Student: The target is a tail fiber protein, with this sequence: MAEWGIATWDANGVDNNTGLVRVLVLGTATLTDGQTTGTWSYALPTGMRIDYLFQNTSGTGTMDRRKFTINGGTVTISAVGSDYSAGTEPRSSGRVVFYLRAT

The starting minibinder is: QSRKEIIRRYYKNELIRKYDIMVELGLLPGEMLKNMGKEMKAESGILSNKDIKEIFREAAEEIKKKHPDVIVEFRVNKNGEVEILREEFIKN

Computed backbone of the complex, before any changes:
């Protein structure tokens, strides 16, 4: 039975013969309840971009939100109001995974 | 477009996006689905339980086309809550 749930992967995801590791994880962060500031920077190979996955621990939304902004290899969060555009998330506590994608 | 339609589109797109990422990371999406349902319930002044069910149904149609190698069966009950019935990666 395979192990389940959120897990960190080794940044050395070597393709062996299964192809199960498809994404290189750059790092993780924990966001606290109400947190609206944060900056994470990673070196990016040519042809790659950074993206994020936020998973809240409460599962509840909030009226005021936070926005993830990606600029090159830098991800920041900032305070926004009731904004439901791309990159916005509730201000709940949770975890962020930063990972590489091909452009 | 109305505020309700903006929020419905946001949640549909986020369900699809986060599901895609979870699968790419080798993670089962059940907890994420349940948490997204709870998040949508917090929009109860804007999203009804019927809205939440339709958002999940619409997202599930697109997800199923994109990810046939992951089995996730879930339902949204009358209270707008997500119940995970089955989730697994397809095995040899």
């Amino acid at each position: 039975m395979a192990e389940w749930g959120i897990a960190t992967w080794d940044a050395n995801g070597v393709d062996n013969n299964t192809g199960l590791v498809r994404v290189l994880v750059l790092g993780t962060a924990t966001l606290t309840d109400g947190q609206t500031t944060g900056t994470w920077s990673y070196a990016l190979p040519t042809g790659m971009r950074i993206d994020y996955l936020f998973q809240n621990t409460s599962g509840t939304g909030t009226m005021d939100r936070r926005k993830f902004t990606i600029n090159g290899g830098t991800v920041t969060i900032s305070a926004v109001g009731s904004d439901y555009s791309a990159g916005t998330e509730p201000r709940s506590s949770g975890r962020v995974v930063f990972y590489l994608r091909a452009t | 477009q109305s505020r309700k339609e903006i929020i419905r589109r946001y949640y549909k797109n986020e369900l699809i996006r986060k599901y895609d990422i979870m699968v790419e990371l080798g993670l089962l999406p059940g907890e994420m689905l349940k948490n997204m349902g709870k998040e949508m319930k917090a929009e109860s002044g804007i999203l009804s339980n019927k809205d939440i069910k339709e958002i999940f149904r619409e997202a599930a149609e697109e997800i199923k086309k994109k990810h046939p190698d992951v089995i996730v069966e879930f339902r949204v009950n009358k209270n707008g809550e997500v119940e995970i019935l089955r989730e697994e990666f397809i095995k040899n």

Tutor: All structures and effects discussed here are computed predictions, with no experimental test behind them.

Student: What does E24V/L25N do to the binder?

Tutor: Predicted affinity falls. V24 cannot keep the salt bridge from E24 to target R101. L25 lay against target W9 and V23, whereas N25 meets V23 and Y99, and the binder moves. A polar amide probably suits that greasy patch poorly, though the two effects aren't separated.

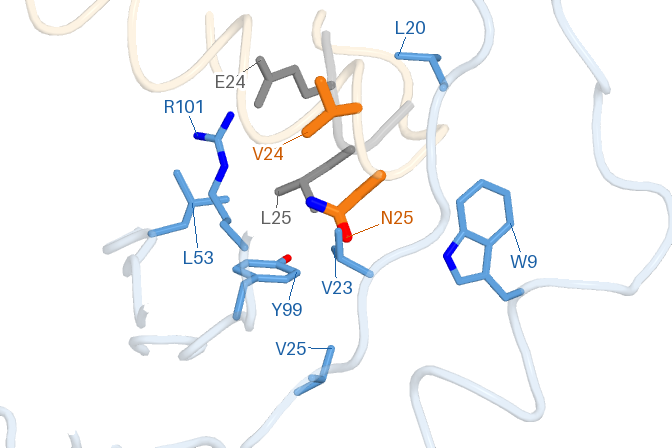
E24V/L25N near target W9, V23, Y99 and R101, with old side chains gray, new ones orange and target residues blue. Dashes in these pictures mark polar contacts in a single prediction; the text goes by what most predictions agree on, which may be fewer bonds.

Student: What about N35D/E39D/E87T?

Tutor: It is strongly disfavored by the calculation. In helix 2, D35 trades a hydrogen bond with the target's N56 backbone for one with Q55. D39 leaves target P90 and bonds to N56. Position 87 stays off the interface. Two short acids may fit this target loop badly, despite finding partners.

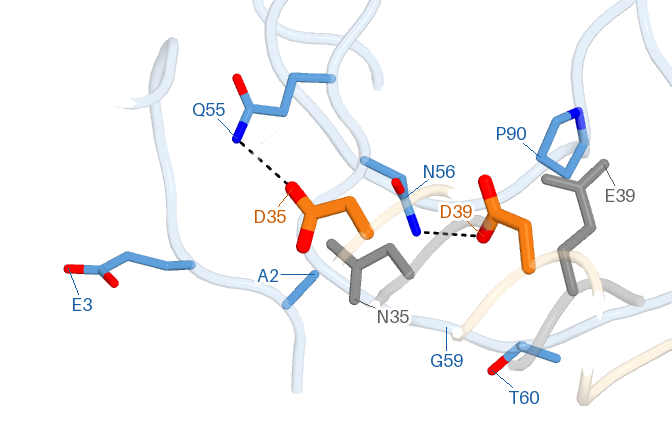
N35D and E39D beside target Q55, N56 and P90.

Student: And R17I/I21F/A42S?

Tutor: Computed binding goes down. R17 had a salt bridge to target E89 and a hydrogen bond to the Y52 backbone; I17 has neither. F21 adds target V23 to its neighbors L53 and Y99, and S42 bonds to the target's T60 backbone. Those gains evidently fall short.

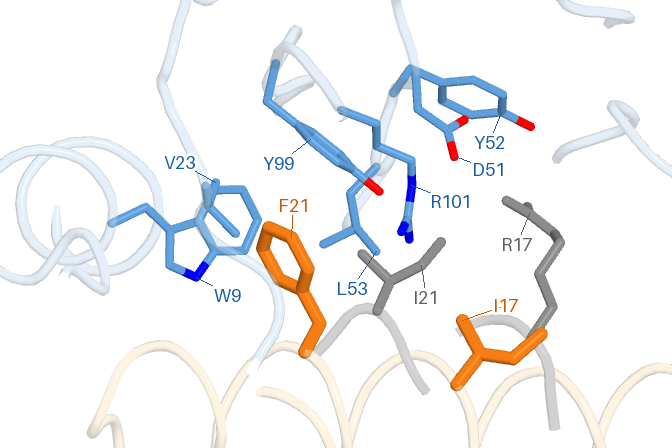
R17I and I21F near target V23, Y52, L53 and Y99.

Student: How does R17E/L27F/M32F fare?

Tutor: It is predicted to be neutral, so the parent stays. E17 loses the arginine's contacts, F27 leaves target W9 and only grazes T8, and position 32 still just brushes target Q55. The binder resettles, bringing N35 closer to target N56 and I46 onto M63, which may compensate. R17 is apparently not indispensable.

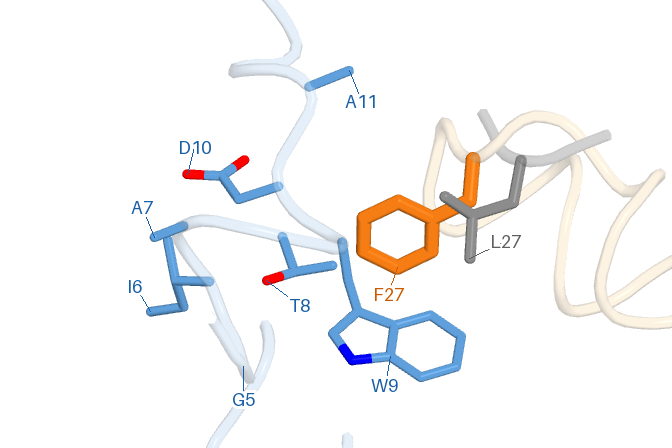
L27F beside target T8 and W9.

Student: What happens with I7K/E87L?

Tutor: This mutant is a poorer predicted binder. K7 rests against target Y84 as I7 did, and position 87 again makes no lasting contact. The binder moves, however, and its R3 loses a hydrogen bond to target S82. A long, charged chain may be a worse partner for that ring.

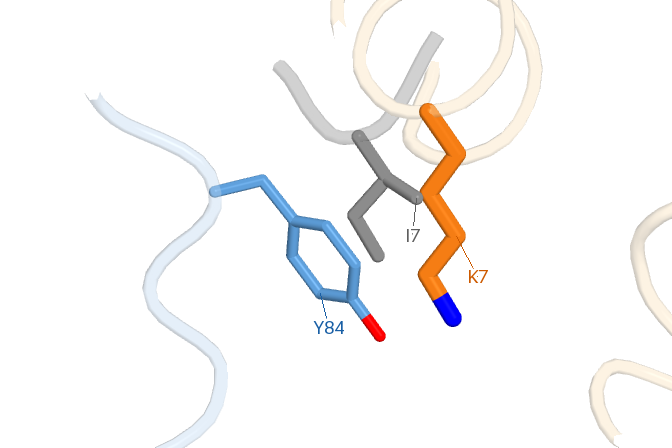
I7K next to target Y84.

Student: And Y10W/E39K?

Tutor: Predicted affinity falls sharply. Y10 lay against target R65 and Y84 and hydrogen-bonded to R65 and the T88 backbone. Tryptophan, lacking the hydroxyl, keeps only Y84. K39 also abandons target P90 for N56. Losing the tyrosine's network is a plausible cause, but the lysine may share the blame.

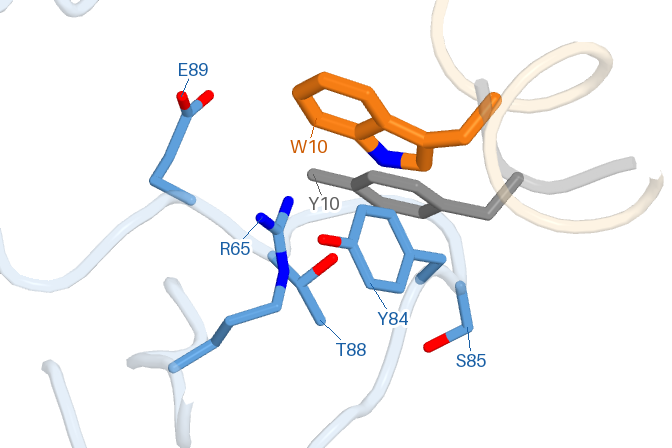
Y10W among target R65, Y84 and T88.

Student: What does R17L/I21L give?

Tutor: It is predicted to be deleterious. L17 gives up the bonds to target Y52 and E89, while L21 touches target L53 and Y99 just as isoleucine did. Since the R17E mutant held level without those bonds, the changed shape at 21 may matter too.

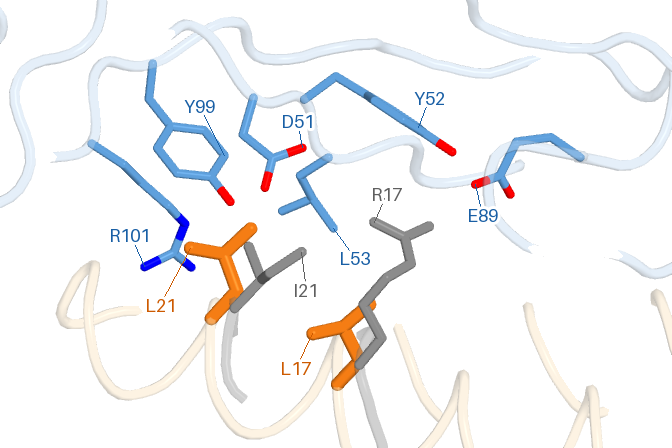
R17L and I21L near target Y52, L53, E89 and Y99.

Student: How about K18V/L27Y?

Tutor: Computed binding goes down steeply. K18 lay along target L53, bonded to the F54 backbone and paired with E89. Valine retains only L53, and binder R17 switches from target E89 to D51. Y27 reaches target W4 as well as W9, but that seems a poor return for losing both salt bridges to E89.

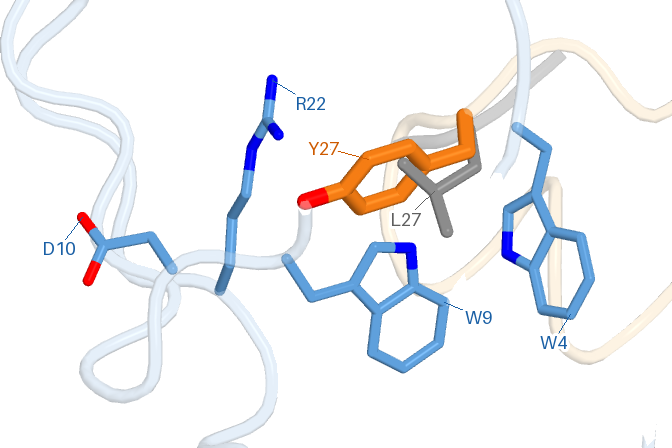
L27Y near target W4 and W9, with the old binder laid onto the new pose.

Student: And I7L/N35E?

Tutor: The calculation disfavors it. L7 still meets target Y84, but E35 loses the hydrogen bond to the target's N56 backbone and only skims Q55 and N56. As with D35, an acid may be unwelcome here, although neither was tried alone.

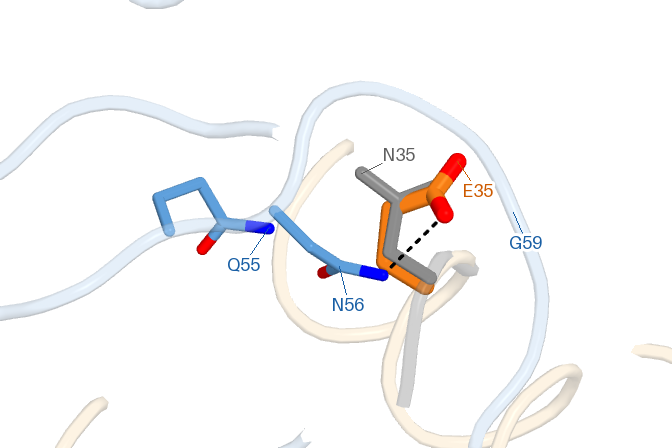
N35E beside target Q55 and N56.

Student: What comes of L25F/G45F?

Tutor: Predicted affinity rises, and this mutant becomes the parent. F25 leaves target W9 but spreads over V23, V97 and Y99. F45 reaches target G61 and M63, where glycine offered nothing. Binder N35 and A42 also settle against target N56 and G59. Both rings probably bury more nonpolar surface, though their shares are unknown.

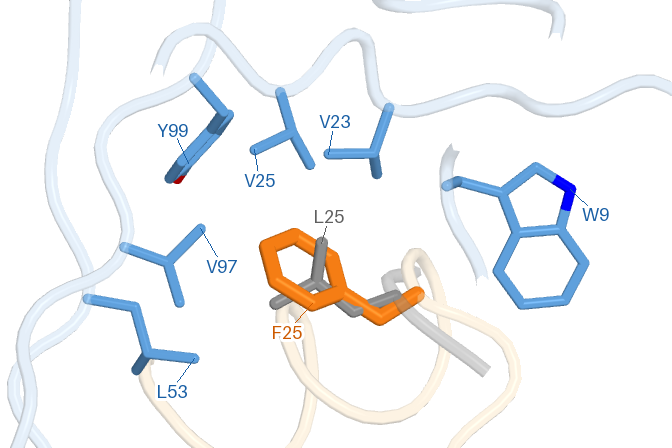
L25F among target W9, V23, V97 and Y99.

Student: What does R3Q/Y11L do to that parent?

Tutor: Computed binding is essentially unchanged, and neither substitution is kept. Q3 drops the hydrogen bond to target S82, and L11 draws back from target Y84, while binder Y10 gains a bond to target T88. The lost contacts appear minor or readily offset.

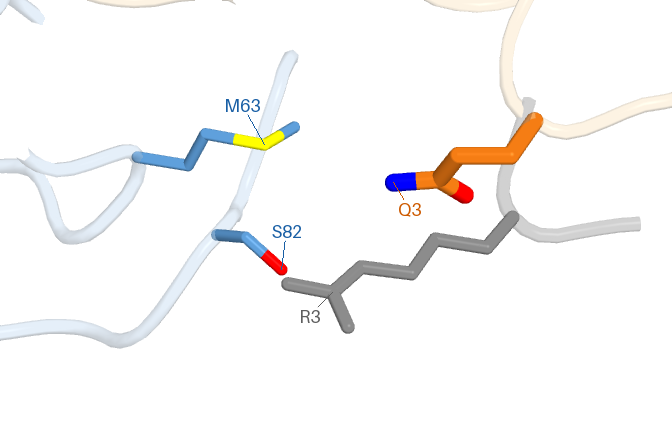
R3Q near target M63 and S82.

Student: And M32Y/F45L?

Tutor: That makes a poorer predicted binder. Y32 sits more fully against target Q55 than methionine did, but L45 loses the phenylalanine's hold on target G61 and M63. This suggests that the ring at 45 contributes and that leucine lacks its reach.

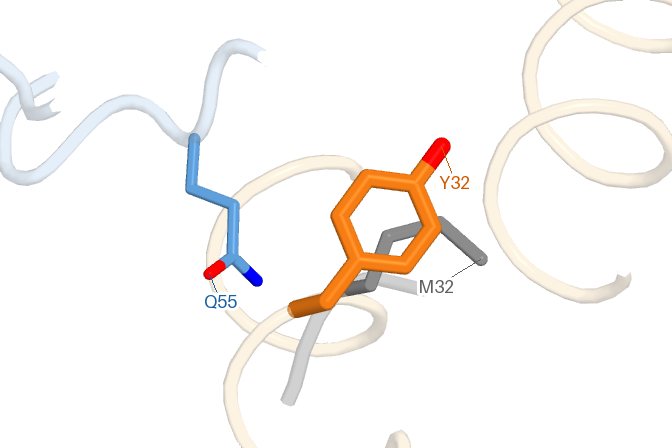
M32Y beside target Q55.

Student: What about I7V/N35A/E39Q?

Tutor: It is favored by the calculation and becomes the new parent. V7 keeps target Y84. A35 gives up a side-chain hydrogen bond but holds target N56 through its backbone. Q39 keeps target P90, adds G59 and bonds to the T60 backbone, while binder K38 now engages target T57 and S58. Uncharged residues at 35 and 39 may let helix 2 fit this loop more closely.

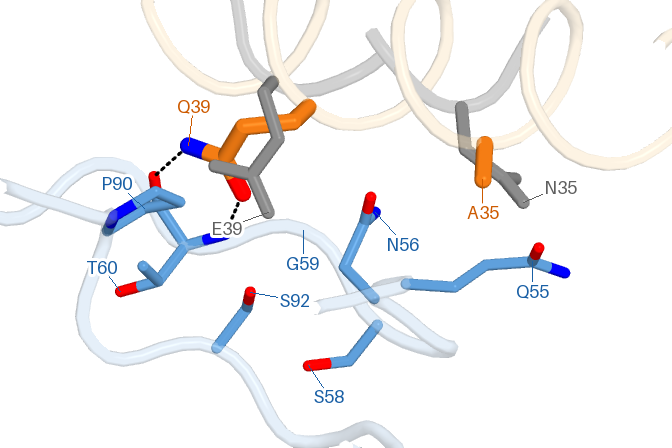
N35A and E39Q along target N56, G59, T60 and P90.

Student: How does V7L/R17L/E43D turn out?

Tutor: Computed binding goes down. L7 adds target M63 to Y84, but L17 loses the salt bridge to target E89. E43 paired with target R65 and hydrogen-bonded to Y84; D43, one carbon shorter, does neither. Binder F45 also comes off target G61 and M63, so several losses could be responsible.

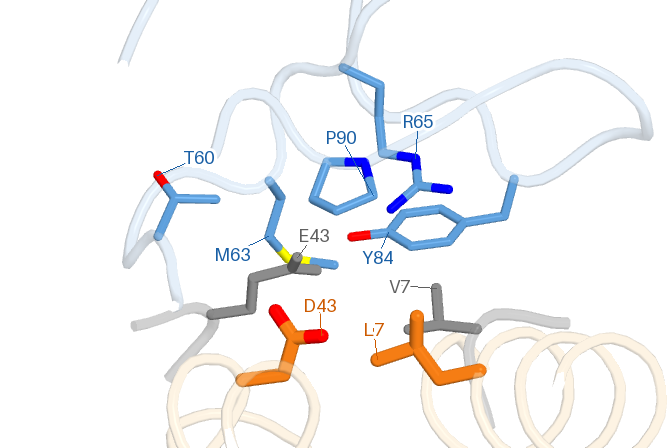
V7L and E43D around target M63, R65 and Y84.

Student: And M36T/K38Q?

Tutor: The pair is predicted to be neutral, so the parent stands. Position 36 hardly meets target N56 either way. Q38 stays against target S58 but loses the lysine's hydrogen bond to the T57 backbone, which therefore seems to count for little.

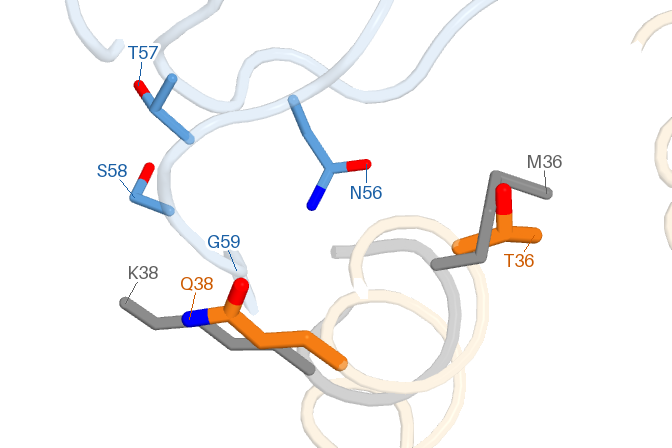
M36T and K38Q near target N56, T57 and S58.

Student: What does E24A/I63L do?

Tutor: It is predicted to be beneficial, and both substitutions are kept. A24 gives up the salt bridge to target R101 and most contact with V23, while position 63 is away from the target before and after. The contacts don't explain the gain. It does suggest that losing this salt bridge was not the main trouble with E24V/L25N.

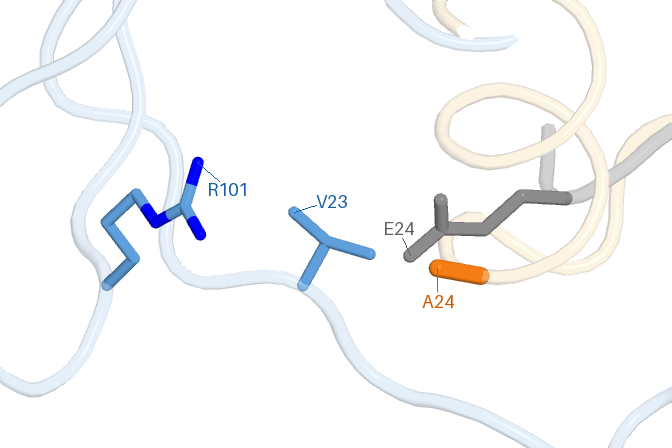
E24A near target V23 and R101.

Student: Which design is best overall?

Tutor: The one carrying I7V/E24A/L25F/N35A/E39Q/G45F/I63L, a far better predicted binder than the start, with a confidently modelled interface: QSRKEIVRRYYKNELIRKYDIMVAFGLLPGEMLKAMGKQMKAESFILSNKDIKEIFREAAEELKKKHPDVIVEFRVNKNGEVEILREEFIKN

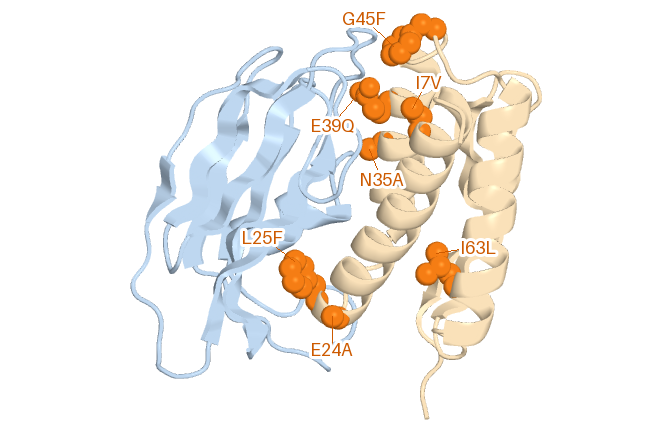
The final complex, with the target pale blue, the binder pale orange and side chains that differ from the start as orange spheres.

Student: So what does this target want from a binder?

Tutor: Most substitutions came in groups, so single positions are judged by inference. Along helix 1, the predictions favor valine or isoleucine at 7 against target Y84, tyrosine at 10 bonding to target R65 and T88, and lysine at 18 linking target F54 and E89. Arginine at 17 also pairs with E89 but seems less essential. Isoleucine at 21 and phenylalanine at 25 cover the target's nonpolar patch of V23, L53, V97 and Y99, and 24 can be small.

In helix 2, they favor alanine at 35 and glutamine at 39 against the target stretch from N56 to T60. The following loop does best with a glutamate at 43, long enough to reach target R65, and phenylalanine at 45 against target G61 and M63.

They argue against acids at 35, aspartate or lysine at 39, asparagine at 25, leucine or lysine at 7, shorter side chains at 43 and 45, and above all replacing Y10 or K18 with residues that cannot make their polar contacts.